# Mutations in a minibinder against a Clostridium ADP-ribosylglycohydrolase family protein

The starting design is a 70-residue minibinder that lays two helices, joined by a loop, across its target, an ADP-ribosylglycohydrolase family protein from Clostridium.

Target sequence: MNRIMNSIKMGALCDALGEPLEFKTNNFDNVTYDDYEITDDTQMTLFVMEGLTQGNVKKALLEWYCTQSYGNDIKNPMCWFYKDARMHKQMAPGLTCLSSLEELYYNNEREENDSKGNGALIRSAPYGMLNCDSVEAYEKAYKDSLITHDHYYSAVSSGIFAYMINIILRENITIEEATKRGIEYLKEIENTEEIIKLLESALYLSNNLDKNPYDALGEGWVAEECLAIAVYSALFYEKTKDLNKAIKLAIHHKGDSDSTGAVFGNLVGLFVNEVNEKTNCDDIIVRVVNDFCEKFKILA

Starting binder: MTERERDRREEIRNRILRVLFLFRRVLEARRRGRDDGDDVRRLFRRVQRAAEFYREHFPDDGDDDFLRLF

Predicted starting complex, target first:
């Protein structure tokens, strides 16, 4: 229980820490925080968790879509926090998520897209927290990605993220070991070579901390780069125990900082003792996680 | 331009477009009196940063190329 709670809380915190850094290219330390406001990354994660608890993730995602549009009021929502104003705050969610869910909402079907964005990856951690085996966690997160994103790399990145979280929780292993095992699993799957290469680069760079990681890992706009930056930053934390520096590695770059922050927070949060800083959604997070763990009989 | 570079550019353009769509929606909410002044200021700075970021990442694009995102 505490590991899952800390994962979701740390993901939410690093999402919020990354938000003001969007489109910054330098002077990353020059940011003032009044409070810690979550973005769509955390909103969607909470809707996915509640959707899993209630047995209908697609419906939960459609309810999230309605919170991000005007004129689409749901009288009897499935997700208990649906009417909370914090879920209705629009933080510029990805066009792929919005357009896919809009088409599904109005037409019950959507056009294929070729989006490589990270909008499915950032919401996928709850699939790794299910009381299931790692391959099942992979498959469920993979399928969740396909609700909004048709590109293979989005689905594989989401799947392997959930896979790694699942084996960390079930087997109580390190981030490094989970990354190596994730790579070995991806080798059994066709057309994953570029994702493997990025994860191998994250491992290599975590053993060569004097090198600039972003040249190899990218900027995190696409799903596999977002995952690689998050994994590298989490490996840095594992080796150094310097959480503040690891957070800066995850979010102090020219790329998609709230997304790499959220994914990083989900990983590193599995290993921290507590999350002392509270986001503006801490109360919602606590209840959503507790309900999820009760539903799936997950013990603290 | 490599495939990774093309993919990155596409996602950056999509992100900038979303910020501009949000800006339009905030202006609509402001007309209806639902807007928080702090949210407006934060979004305005975000739009400014998006424009600067665009010019930095797409230095060969002109103003007309940027406007085509709308």

Nothing here has been measured; both the structures and the effects on binding are computed predictions.

Helix 1 supplies most of the interface. Its R4 and R8 form salt bridges with target E225, and D7 pairs with target K116. Binder R8, E11, I12 and R15 gather around target W221, with R15 also reaching target E22 and D256. Further along, binder R18, F21 and L22 cover the target stretch from Q90 to L95, and R25 meets target Y70. On helix 2, R46 and R49 engage target E22, while A50 and F53 lean on target F23, a ring that helix 1 also touches.

## R to N at position 49

With R to N at position 49, the predicted association of this binder with the target seems to hold. The helix 2 arginine donates a hydrogen bond to the backbone of target E22, whereas the shorter asparagine rests against target F23. Elsewhere, binder R18 picks up target L98 and binder F53 leaves target T25. Gains and losses plausibly cancel, and the starting design remains the parent.

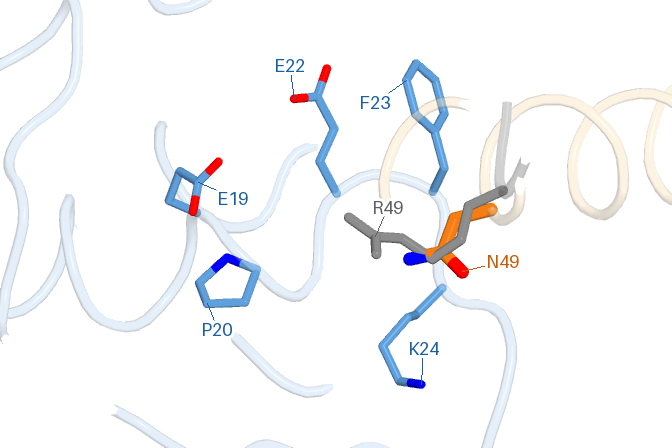
R to N at binder position 49 near target E22 and F23, with the old side chain gray, the new one orange and target residues blue. In every panel, a dashed line is a polar contact in that particular model; the discussion ignores those that don't recur across predictions.

## R to L at position 4, E to D at 11, F to V at 21, F to I at 53

If R to L at position 4, E to D at 11, F to V at 21 and F to I at 53 are introduced together, binding is predicted to weaken greatly. In the parent, R4 pairs with target E225, E11 hydrogen-bonds to the backbone of target G117, F21 covers target L95, and F53 touches target F23, T25 and W221. The variant cannot be placed reliably. Removing a charge, shortening an acid and shrinking both aromatics could each hurt, and their shares cannot be separated.

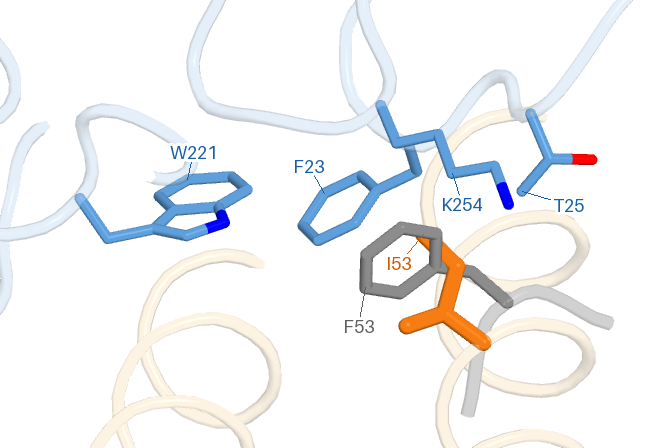
F to I at binder position 53, with target F23, T25 and W221.

## R to L at position 4, E to N at 11, L to S at 17, R to G at 49

The variant with R to L at position 4, E to N at 11, L to S at 17 and R to G at 49 is one to drop: it is predicted to bind worse. Its placement is uncertain, so we have only the parent's contacts to go on. Again the residues facing target E225 and G117 are replaced. Binder L17 only grazes target L95, while glycine at 49 removes the side chain bonding to target E22 and may loosen helix 2. No single mutation can be blamed.

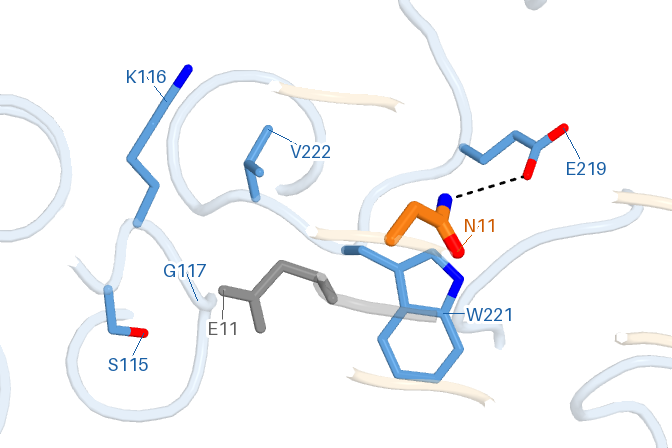
E to N at binder position 11, with target K116, G117 and W221.

## R to S at position 46

With R to S at position 46, the modelled association deteriorates sharply. The parent's arginine forms a salt bridge from helix 2 to target E22. No dependable arrangement emerges for the variant, but serine is short and neutral, which suggests that this acidic spot needs a positive charge with some reach.

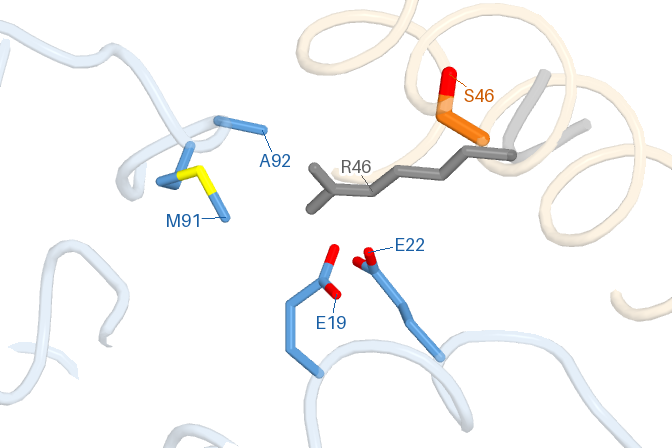
R to S at binder position 46 near target E19 and E22, with the variant laid onto the parent's pose.

## I to R at position 12

If I to R at position 12 is introduced into helix 1, binding is expected to weaken. The isoleucine lies against the indole of target W221; where the arginine would go is unresolved. A long, charged side chain probably fits poorly here, especially between the binder's own R8 and R15.

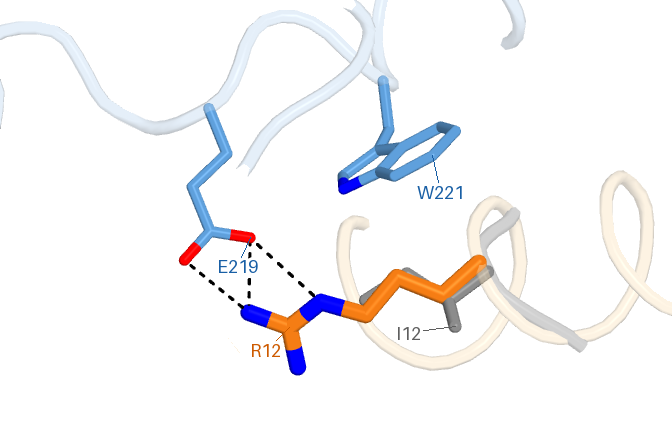
I to R at binder position 12, with target E219 and W221.

## F to W at position 53

The variant with F to W at position 53 is dropped, as its predicted binding is worse. The phenylalanine on helix 2 nestles among target F23, T25 and W221. Tryptophan is still aromatic but may be too bulky for that space, although the complex is too uncertain to show a clash.

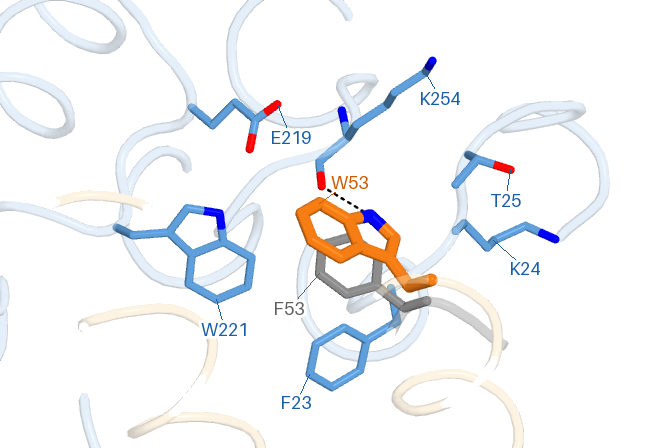
F to W at binder position 53, with target F23, T25 and W221.

## E to F at position 11, N to R at 14, R to K at 25, R to I at 49

With E to F at position 11, N to R at 14, R to K at 25 and R to I at 49, the computed association seems to deteriorate. The binder has no well-defined placement. The hydrophobic replacements at 11 and 49 cannot make the parent's side-chain hydrogen bonds to the target backbone at G117 and E22, and lysine may not reproduce the hold of R25 on target Y70 and Q90. Binder N14 only brushes target L95. Any of these mutations could contribute, and the parent stays.

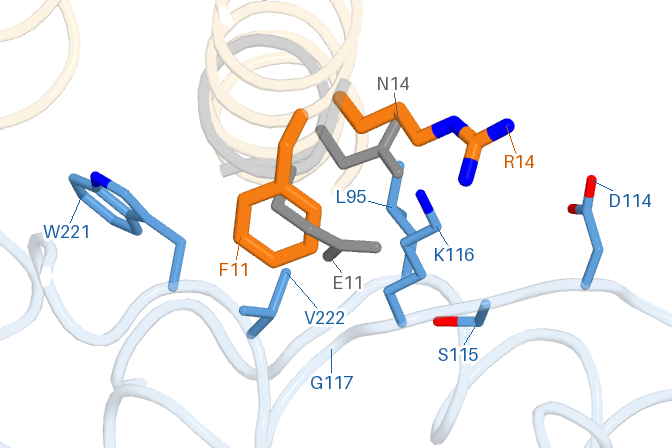
E to F at binder position 11 and N to R at 14, with target L95, G117 and W221.

## L to P at position 22

If L to P at position 22 is introduced, binding is predicted to weaken. The leucine sits against target Q90 and A92, and the variant's contacts cannot be read with confidence. Proline offers less hydrophobic surface and lacks the backbone NH that a helix uses, so it likely disturbs helix 1 as well.

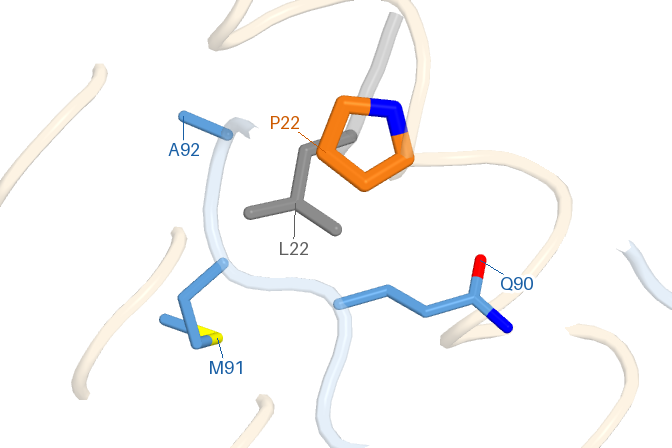
L to P at binder position 22, with target Q90, M91 and A92.

## R to H at position 34

The variant with R to H at position 34 brings no real gain or loss in predicted binding. This loop arginine has no consistent partner, whereas histidine settles against target Y70. Meanwhile binder R49 loses its hydrogen bond to the backbone of target E22, perhaps offsetting the new contact. The starting design is still the parent.

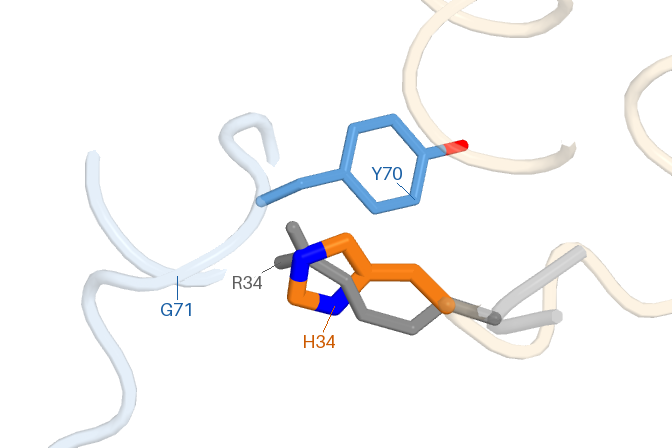
R to H at binder position 34 near target Y70 and G71, with the parent laid onto the new pose.

## R to K at position 46

With R to K at position 46, the predicted association seems to improve. Where arginine pairs with target E22, lysine bridges target E19 and E22 and lies against target F23. Binder E11 also gains packing and a backbone hydrogen bond at target K116. Taken with the serine result, this suggests that the charge matters and that a compact ammonium group fits between the acids better than a broad guanidinium. This design becomes the parent.

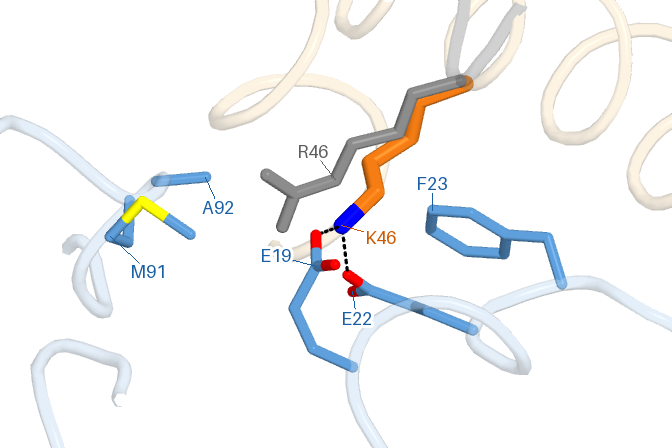
R to K at binder position 46, with target E19, E22 and F23.

## H to E at position 57

If H to E at position 57 is added, binding is expected to improve. The histidine on helix 2 hardly reaches target E219, while glutamate lies along target K254 and forms a salt bridge with it. That pairing apparently outweighs the like charges now close together, binder E57 with target E219 and binder R8 with target K254, and some lost packing on target K116, F23 and W221. E57 is carried forward with K46.

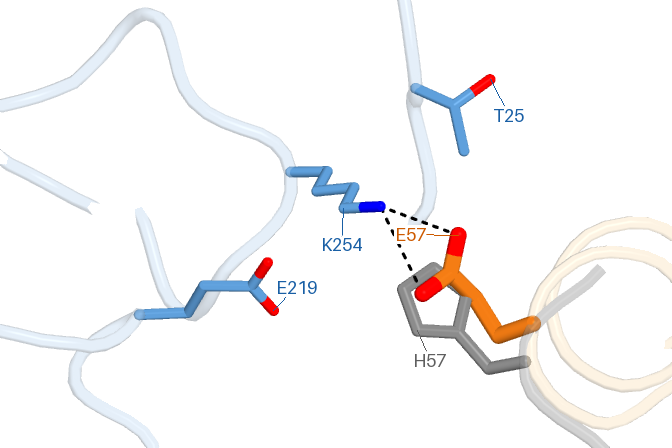
H to E at binder position 57, with target T25, E219 and K254.

## I to A at position 12, V to T at 26, R to L at 34, D to A at 35

The variant with I to A at position 12, V to T at 26, R to L at 34 and D to A at 35 is a keeper, predicted to bind better. Binder T26 hydrogen-bonds to target Y70, which valine only skims, and loop residues L34 and A35 bring nonpolar surface against the same ring. Binder A12 gives up the contact with target W221.

The binder also shifts: R18 gains a salt bridge to target E22, V19 returns to target F23, and D7 and E11 release target K116. Enclosing the tyrosine is a reasonable explanation, but no mutation is tested alone, and all four pass into the new parent.

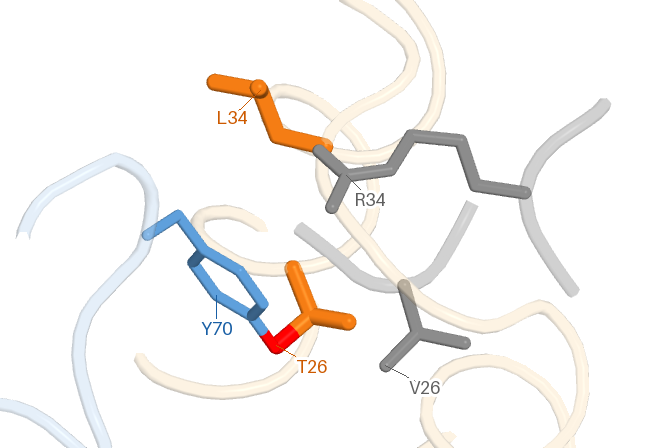
V to T at binder position 26 and R to L at 34, with target Y70.

## E to R at position 57

With E to R at position 57, the modelled association seems to deteriorate. Glutamate touches target T25 and pairs with target K254; arginine pairs with target E219 instead. Binder F53 also loses target T25, although D7 regains target K116 and R4 reaches target L198. Since glutamate outperforms both histidine and arginine, the target's lysine looks like the more useful partner. The parent keeps E57.

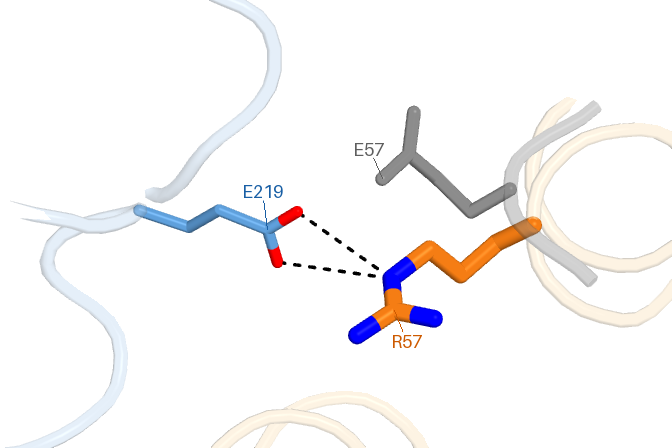
E to R at binder position 57 near target E219, with the parent laid onto the new pose.

## A to S at position 50

If A to S at position 50 is introduced, predicted binding stays about the same. Either small side chain on helix 2 rests on target F23, though binder R49 slips off that ring in the variant. The hydroxyl seems tolerated without adding anything, and alanine is retained.

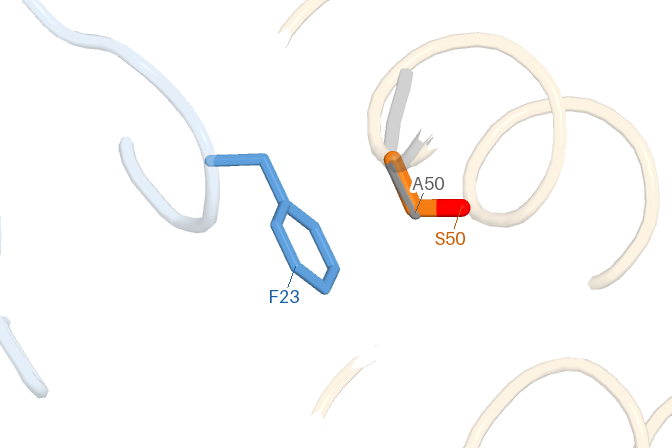
A to S at binder position 50, with target F23.

## R to E at position 15

The variant with R to E at position 15 is kept, as its computed binding is better. In the parent, this helix 1 arginine no longer makes its original salt bridges and simply lies against target F23 and W221. Glutamate preserves that packing, and binder R8 regains its salt bridge to target E225 while E11 meets target V222.

The contacts do not fully explain the gain, because binder E15 now sits near acidic target E22, and E11 near target E225. Relief of charge repulsion within the arginine-rich helix is one possibility.

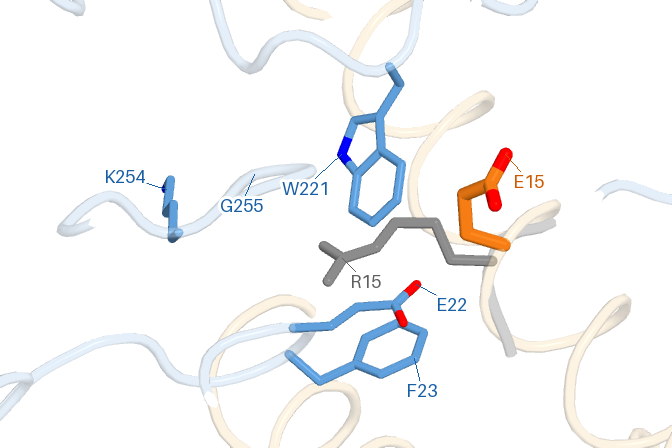
R to E at binder position 15, with target E22, F23 and W221.

## The combined mutations at positions 12, 15, 26, 34, 35, 46 and 57

This last design is the best overall, and is predicted to bind far better than the start. It carries A12, E15, T26, L34, A35, K46 and E57.

Final binder: MTERERDRREEARNEILRVLFLFRRTLEARRRGLADGDDVRRLFRKVQRAAEFYREEFPDDGDDDFLRLF

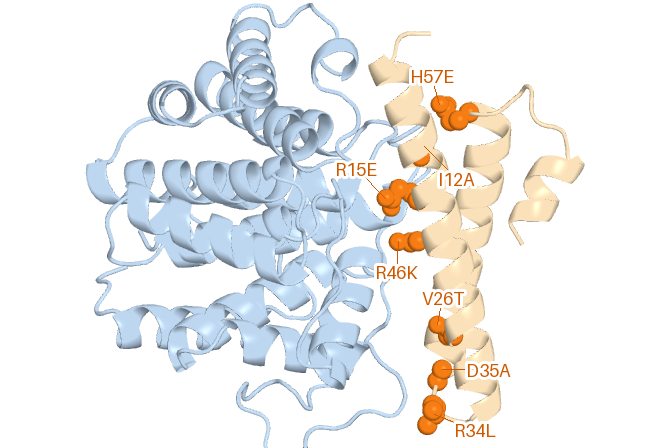
The whole final complex, with the target pale blue, the binder pale orange and side chains that differ from the start as orange spheres.

On helix 2, the predictions favor lysine at 46 between target E19 and E22, glutamate at 57 facing target K254, a small residue at 50 against target F23, and phenylalanine at 53. On helix 1, they prefer glutamate to arginine at 15 over target F23 and W221, at least once the other mutations are present. The best design also retains R4 and R8 against target E225, and R18, F21 and L22 around target L95. Near target Y70, a hydroxyl at 26 and nonpolar residues at 34 and 35 are favored as a group, together with alanine at 12.

The predictions argue against serine at 46, arginine at 12 or 57, tryptophan at 53 and proline at 22. Every combination that replaces binder E11 also fares worse, although that position is never tested alone.